The starting design is a 123-residue nanobody modelled against the bacterial chaperone NapD.

Target sequence: MSEELHIASMILHVLPAHLPNLTAWAEGQSDLEIRASSPEGKVVVVIEKPHQQDILSVIDDAEQQPGVLSCTLVYHEVMSPAEGDQELLHLAPGA

Starting nanobody: QVQLVETGGGLVQAGGSLRLSCVASGGTSSILVVGWFRQAPGKERDFVAGISRRTGRTYYQDSVKGRFTISRDNAKNTVYLQMNSLKPEDTAVYYCKAIVLNLERLAGLEPVWGRGTLVTVSS

Folding the sequences together gives this model.
């Protein structure tokens, strides 16, 4: 079937003592990359998935990791065969 | 900040080949994915192919599978589209698009477009 490419950015807030475990978890995810982190526990993550449901599953999985206080989807973009310029997700960041 | 420049378009006979290049400059480490789109006269802009900068995973519109190959050279900040077995219906302006992470603006994703390069396939 037609292929899609979903790209999302997320901000995680993690208790600082748990940052090493979150980093290890993230490094085990082939389509996920930490792009910024702070010693206070703010972590910016980008993900690339073939389906929107996969992004939602990553959010759920991230929120289940020890010490994760929140996982907020910041942006979501899709490249799809029929809608090249379409932006699928509108979630205005609270910041 | 990120700028994209397409090259390699031109006139080619049906059955022929062309290779398009998309060269990125400015802040290129922020690029997450690069895609090619095309717009034929009077038609909507359509996705052609995409590639992840980090993983190299590729994505294709069904109509170009087996004929077009997207690839990357991260050291040169360049993404290529090798177009083989060209048909008159492939005639279009081809655009490069990048999705760029902007950590300074709420960790947002921003689309960046090139200016396009014309491909004409004659019968």
């Amino acid at each position: 079937m037609s292929e899609e490419l979903h790209i999302a950015s997320m901000i995680l807030h993690v208790l600082p003592a748990h940052l090493p475990n979150l980093t290890a978890w993230a490094e085990g995810q082939s389509d996920l990359e930490i792009r910024a982190s702070s010693p206070e526990g703010k972590v910016v993550v980008v993900i690339e998935k073939p389906h929107q449901q996969d992004i939602l599953s990553v959010i759920d999985d991230a929120e289940q990791q020890p010490g994760v206080l929140s996982c907020t989807l910041v942006y979501h973009e899709v490249m799809s065969p029929a809608e090249g310029d379409q932006e699928l997700l509108h979630l205005a960041p609270g910041a | 900040q990120v700028q994209l420049v397409e090259t390699g378009g031109g006139l080619v006979q049906a059955g022929g080949s062309l290779r398009l290049s998309c060269v990125a400059s400015g802040g290129t480490s922020s690029i997450l994915v690069v895609g090619w789109f095309r717009q034929a006269p009077g038609k909507e802009r359509d996705f052609v192919a995409g590639i992840s900068r980090r993983t190299g995973r590729t994505y294709y519109q069904d109509s170009v599978k087996g004929r077009f190959t997207i690839s990357r050279d991260n050291a040169k900040n360049t993404v290529y589209l090798q177009m083989n077995s060209l048909k008159p219906e492939d005639t279009a302006v081809y655009y490069c698009k990048a999705i760029v992470l902007n950590l300074e603006r709420l960790a947002g994703l921003e689309p960046v477009w090139g200016r396009g390069t014309l491909v004409t396939v004659s019968s």

The nanobody lies across NapD's strands. CDR1 and CDR3 cover a largely hydrophobic surface around the target's Ile7, Val44 and Val46, CDR2 faces an acidic patch, and framework phenylalanines rest on the target's Met79. Numbering is sequential along each chain, not by an antibody scheme. All structures and binding effects described here are computed predictions, and none has been measured.

## Mutant 1: positions 35 and 99

What happens when the nanobody's Gly35 changes to Asp and Ile99 to Val? Gly35 grazes the target's Met79, while Ile99 rests against its Glu77 and Met79.

Result: The mutant underperforms the starting design in silico, with no reliable binding mode. Crowding near Met79 or the shorter side chain at 99 could be responsible.

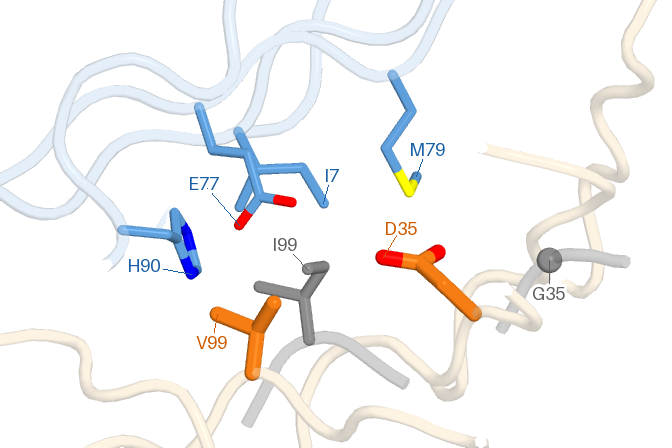
Gly35 to Asp and Ile99 to Val near the target's Glu77 and Met79, with old side chains gray, new ones orange and target residues blue. The close-ups each come from a single predicted structure, whose polar contacts are dashed; some don't hold up in repeat predictions, and the text doesn't count them.

## Mutant 2: positions 59 and 106

How about Tyr59 to Leu with Leu106 to Gly? Tyr59 lies against the target's Glu3, Glu4 and Leu5; Leu106 only brushes its Val74 and Tyr75.

Result: This pair scores above the start and becomes the running best. Leu59 keeps the glutamate contacts and reaches NapD's Met79 and Pro81, perhaps a better fit for an aliphatic side chain. Gly106 makes little contact, though either change may contribute.

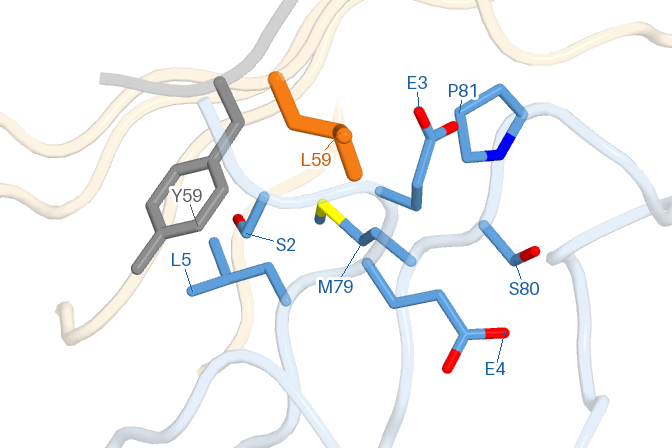
Tyr59 to Leu among the target's Glu3, Glu4, Leu5, Met79 and Pro81.

## Mutant 3: positions 106 and 107

What follows from Gly106 to Val and Ala107 to Pro? Gly106 skims NapD's Ile11 and Val74. Ala107 touches its Ile11 and Val44 and makes a backbone hydrogen bond to Ser9.

Result: The mutant scores far below the running best and cannot be placed confidently. Proline lacks a backbone NH and restricts the loop, which may disrupt the Ser9 bond.

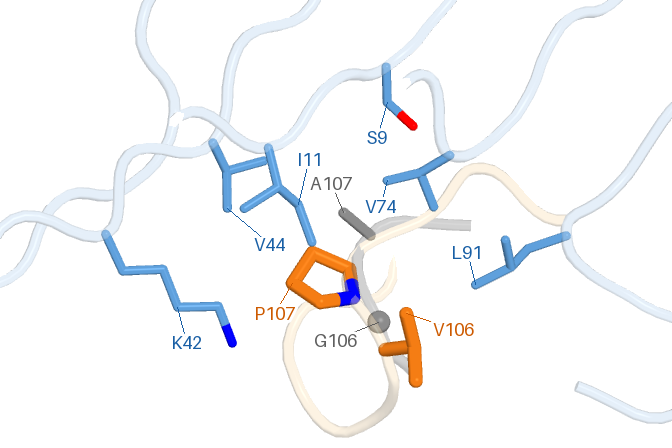
Gly106 to Val and Ala107 to Pro beside the target's Ser9, Ile11, Val44 and Val74.

## Mutant 4: position 108

What does Gly108 to Arg do? The glycine hardly reaches the target's Val74 and Tyr75.

Result: Arginine outperforms glycine in silico and is carried forward. It lies against Tyr75 and hydrogen-bonds to it, so the gain probably comes from engaging an underused aromatic side chain.

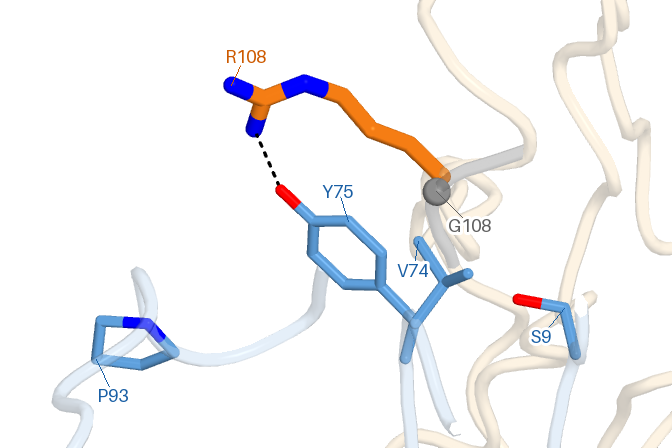
Gly108 to Arg next to the target's Val74 and Tyr75.

## Mutant 5: positions 59 and 108

How do Leu59 to Tyr and Arg108 to Tyr fare? Leu59 contacts NapD's Glu3, Glu4 and Pro81, and Arg108 holds its Tyr75.

Result: They score below the running best, and the nanobody shifts. Tyr108 touches Tyr75 without the hydrogen bond, while Tyr59 trades Glu4 and Pro81 for Leu5. Either loss could matter.

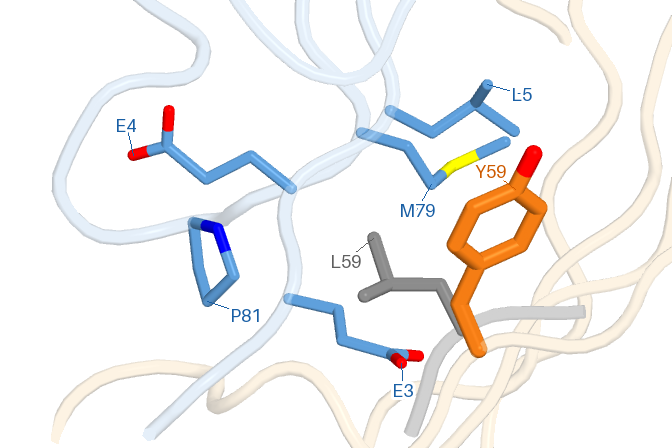
Leu59 to Tyr near the target's Glu3, Glu4, Leu5 and Pro81.

## Mutant 6: positions 57 and 109

What about Arg57 to Val with Leu109 to Asn? Arg57 forms a salt bridge with the target's Glu3, bonds to the Glu4 backbone and touches Pro50. Leu109 nestles among its Ile7, Ala8, Ser9, Tyr75 and Glu77.

Result: In silico, the mutant underperforms by a wide margin, and its placement is uncertain. It gives up both a charge pair and a hydrophobic anchor, and either might explain the drop.

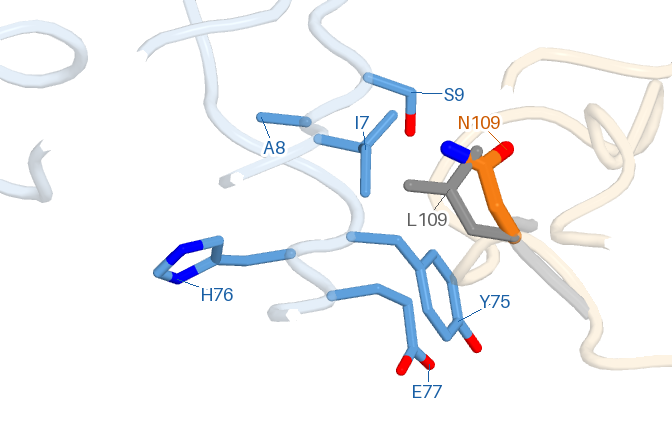
Leu109 to Asn, laid onto the earlier design's pose, near the target's Ile7, Ser9 and Tyr75.

## Mutant 7: positions 52 and 109

What is the effect of Ser52 to Lys and Leu109 to Tyr? Ser52 hydrogen-bonds to NapD's Glu48, and Leu109 sits between its Ile7 and Tyr75.

Result: No dependable pose emerges, and the pair scores far below the running best. Lysine would complement Glu48 in charge, but both replacements may be too large.

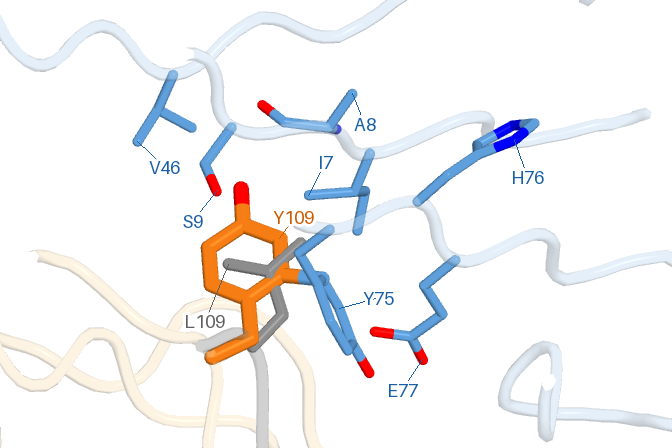
Leu109 to Tyr beside the target's Ile7, Ser9, Tyr75 and Glu77.

## Mutant 8: positions 108 and 109

What if neighbors swap, Arg108 to Leu and Leu109 to Arg? Both currently touch the target's Tyr75, with Leu109 also covering Ile7 through Ser9 and Glu77.

Result: The swap heavily underperforms in silico and yields no trustworthy complex. It removes the side chain that bonds to Tyr75 and puts a charge where leucine was packed, both plausibly costly.

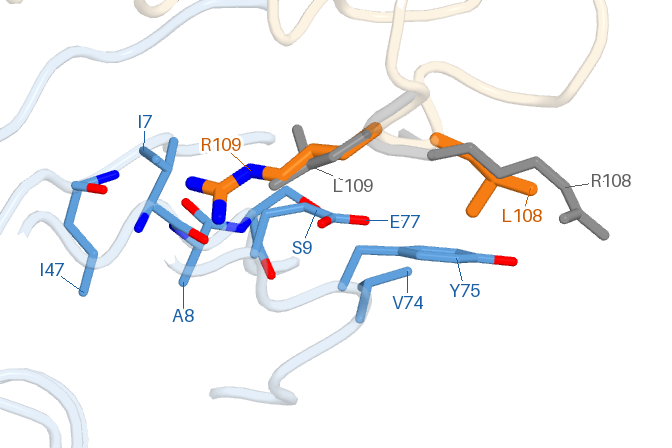
Arg108 to Leu and Leu109 to Arg, laid onto the earlier design's pose, near the target's Ile7, Tyr75 and Glu77.

## Mutant 9: positions 59 and 109

How does Leu59 to Gln combine with Leu109 to Tyr? The first leucine meets NapD's Glu3, Glu4 and Pro81, the second its Ile7 and Tyr75 patch.

Result: This mutant scores far below the running best, again without a convincing pose. Every replacement of Leu109 has gone this way, suggesting that leucine's shape and hydrophobicity matter, although each came with a second change.

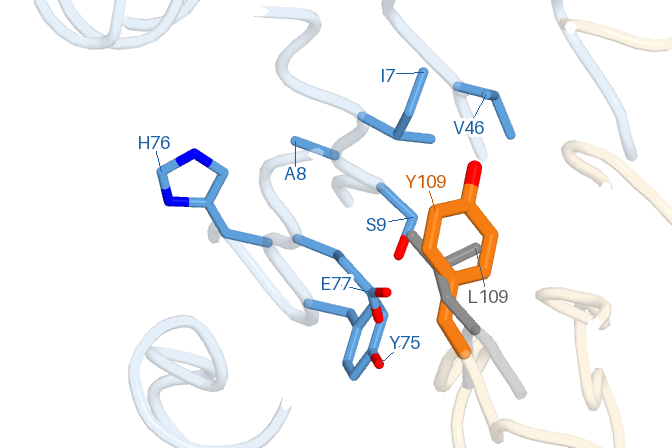
Leu109 to Tyr among the target's Ile7, Ala8, Ser9 and Tyr75.

## Mutant 10: position 29

What does Ser29 to Gly do in CDR1? Ser29 hydrogen-bonds through its backbone to the target's Arg35.

Result: The mutant scores about level with the running best and is not kept. Glycine makes the same bond, so the serine side chain seems dispensable.

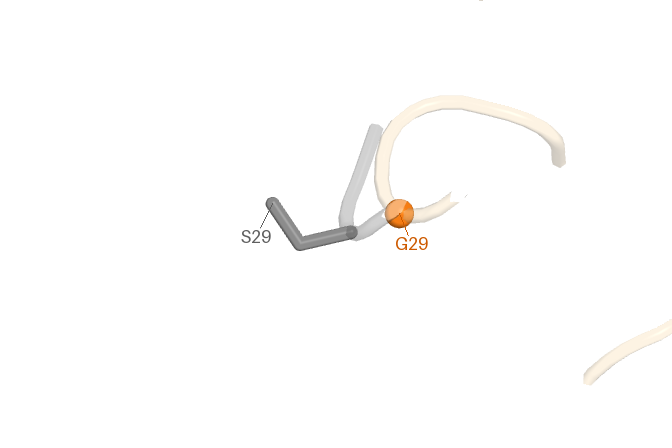
Ser29 to Gly, with no target residue close enough to be drawn.

## Mutant 11: positions 59 and 106

Where do Leu59 to Ala and Gly106 to Pro lead? Leu59 touches NapD's Glu3, Glu4 and Pro81, while Gly106 just grazes its Val74.

Result: The pair scores far below the running best, and the binder moves. Ala59 loses Pro81. Pro106 takes over the target's Ala36 and Val44 from the nanobody's Leu103, suggesting an unfavorably reshaped CDR3.

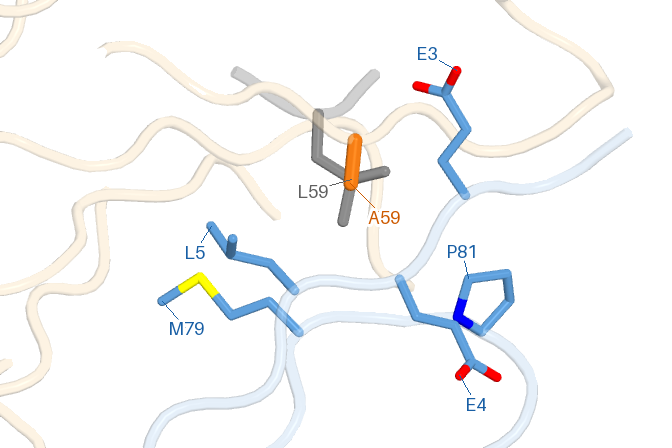
Leu59 to Ala near the target's Glu3, Glu4, Leu5 and Pro81.

## Mutant 12: positions 54 and 111

What comes of Arg54 to Ile and Pro111 to Val? Arg54 forms a salt bridge with the target's Glu33 and bonds to the backbone of its Ser30 and Leu32. Pro111 has no consistent contact.

Result: The mutant outperforms the running best in silico by a large margin and replaces it. Ile54 settles against NapD's Asp31, Glu33, Val46, Ile47 and Glu48, and Val111 reaches its Leu88. Close packing may be worth more than the salt bridge, though the two changes share the credit.

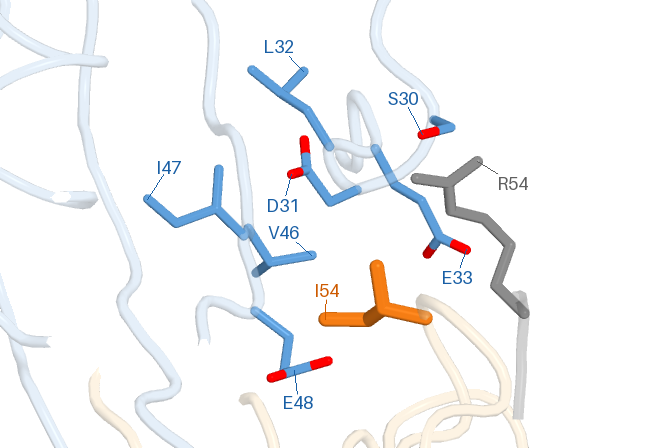
Arg54 to Ile among the target's Asp31, Glu33, Val46, Ile47 and Glu48.

## Mutant 13: positions 30 and 50

How do the nanobody's Ser30 to Leu and Gly50 to Pro behave? The old residues lightly touch the target's Arg35 and Leu5, respectively.

Result: Together they underperform in silico. Leu30 stays peripheral, Pro50 meets NapD's Leu5 and Met79, and Leu59 loses the target's Pro81. The contacts offer no clear explanation.

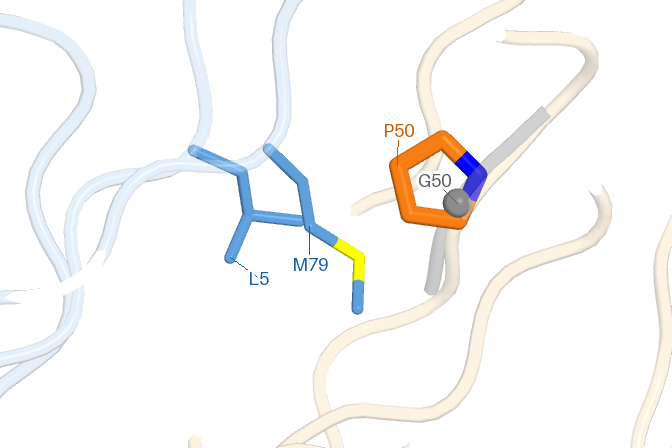
Gly50 to Pro beside the target's Leu5 and Met79.

## Mutant 14: positions 29 and 59

What about Ser29 to Glu with Leu59 to Ile? Ser29's backbone bonds to NapD's Arg35, and Leu59 now covers its Glu3, Glu4, Leu5 and Pro81.

Result: The mutant roughly ties with the running best, which stays. Glu29 keeps the backbone bond without adding a salt bridge. Ile59 retains all but Pro81, so a similar aliphatic side chain appears acceptable.

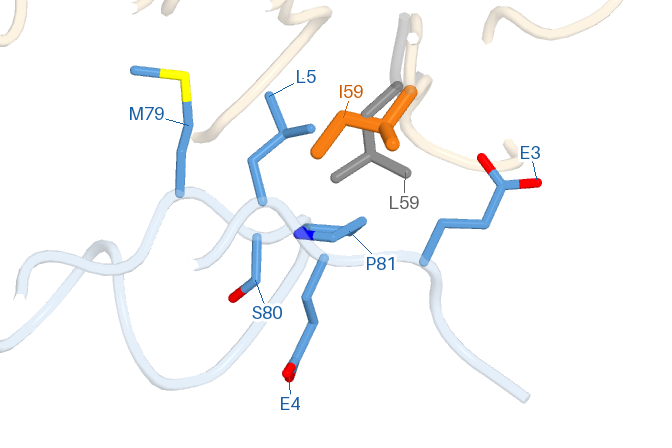
Leu59 to Ile near the target's Glu3, Glu4, Leu5 and Pro81.

## Mutant 15: position 59

What does Leu59 to Tyr do alone? The leucine spans the target's Glu3 through Leu5 and its Pro81.

Result: Tyrosine scores far below leucine. It gains a hydrogen bond to NapD's Glu48 but keeps only Leu5 of the old contacts, and the nanobody's Leu32, Ser52 and Ile54 each lose some packing. The ring probably disturbs the surrounding fit.

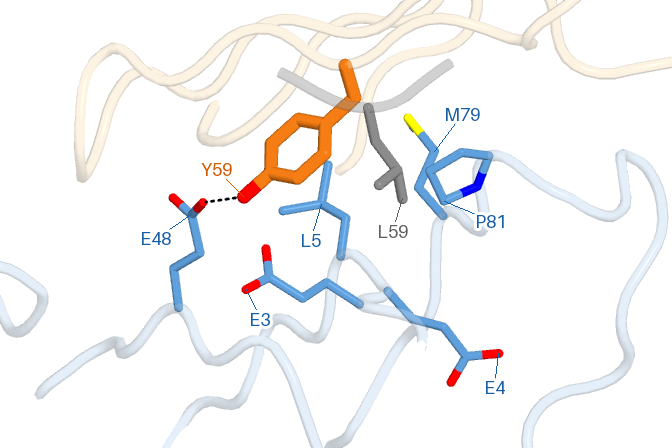
Leu59 to Tyr near the target's Leu5, Glu48 and Pro81.

## Mutant 16: positions 54 and 55

What happens with Ile54 to Ala and Thr55 to Ser? Ile54 lies across NapD's Asp31, Glu33 and Val46 through Glu48. Thr55 touches its Asp31 and Glu48 and hydrogen-bonds to the latter.

Result: In silico, the pair underperforms badly. Ser55 preserves the bond but not the packing, and Ala54 only skims Glu33 and Glu48. Nonpolar bulk appears to count even amid acidic residues.

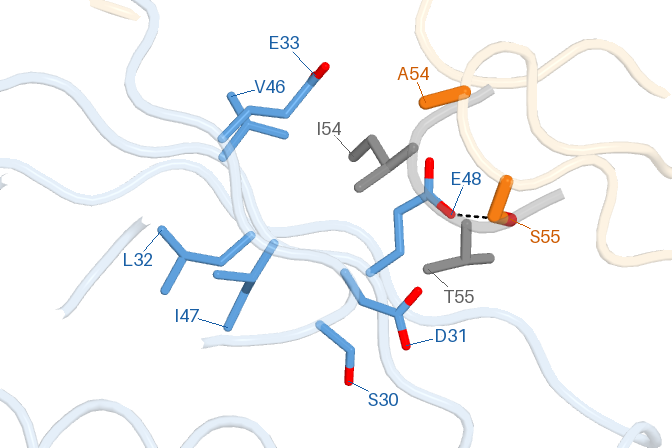
Ile54 to Ala and Thr55 to Ser near the target's Asp31, Glu33, Val46 and Glu48.

## Mutant 17: positions 35 and 99

How does Gly35 to Thr pair with Ile99 to Val? Gly35 brushes the target's Met79, and Ile99 contacts both Met79 and Glu77.

Result: The mutant scores far below the running best. Thr35 gains Met79, but Val99 and the nanobody's Phe37 lose it. As in mutant 1, filling position 35 or shortening 99 may spoil the fit around this methionine.

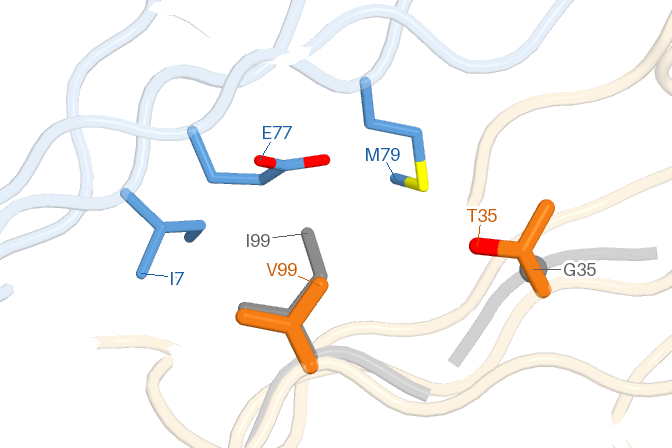
Gly35 to Thr and Ile99 to Val around the target's Glu77 and Met79.

## Mutant 18: position 52

What does Ser52 to Tyr bring? The serine sits against NapD's Glu48 and hydrogen-bonds to it.

Result: Tyrosine underperforms serine in silico. It touches the target's Leu5, His6 and Glu48 and bonds to the His6 and Lys49 backbone. However, the Glu48 bond goes, and the nanobody's Val33, Phe47 and Ile54 each lose a hydrophobic contact, suggesting that a large residue displaces its neighbors.

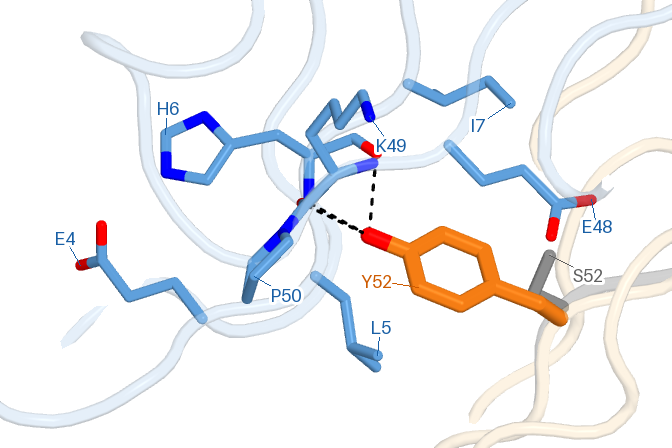
Ser52 to Tyr among the target's Leu5, His6, Glu48 and Lys49.

## What NapD wants from a binder

The best design is mutant 12, which scores far above the start and has a confidently predicted interface. It carries Arg54 to Ile, Tyr59 to Leu, Leu106 to Gly, Gly108 to Arg and Pro111 to Val.

Final nanobody: QVQLVETGGGLVQAGGSLRLSCVASGGTSSILVVGWFRQAPGKERDFVAGISRITGRTLYQDSVKGRFTISRDNAKNTVYLQMNSLKPEDTAVYYCKAIVLNLERGARLEVVWGRGTLVTVSS

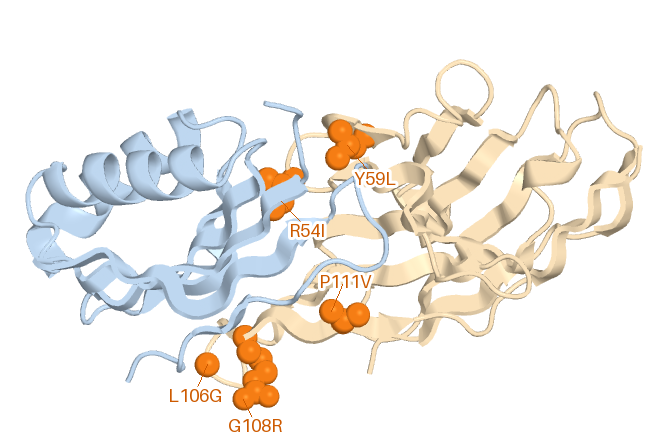
The whole final complex, with the target pale blue, the binder pale orange and side chains that differ from the start as orange spheres.

In CDR2, the predictions favor medium aliphatic side chains: Ile54 against the target's Val46 and neighboring acidic residues, and leucine or isoleucine at 59 against its Glu3 through Leu5. Between them, the small polar Ser52 and Thr55 bond to NapD's Glu48, while Arg57 pairs with its Glu3 and Glu48.

In CDR3, they favor Leu109 between the target's Ile7 and Tyr75, Arg108 on Tyr75, and an Ala107 backbone free to bond to Ser9. Around NapD's Met79, they favor keeping the nanobody's Gly35, Phe37, Phe47 and Ile99. Position 29 is permissive because its backbone does the work.

The clearest change to avoid is tyrosine at 52 or 59, each tested alone. Paired changes also argue against replacing Leu109, trimming 54 and 55, or putting proline at 106 or 107. In these models, an added contact helps little if it costs the packing around it.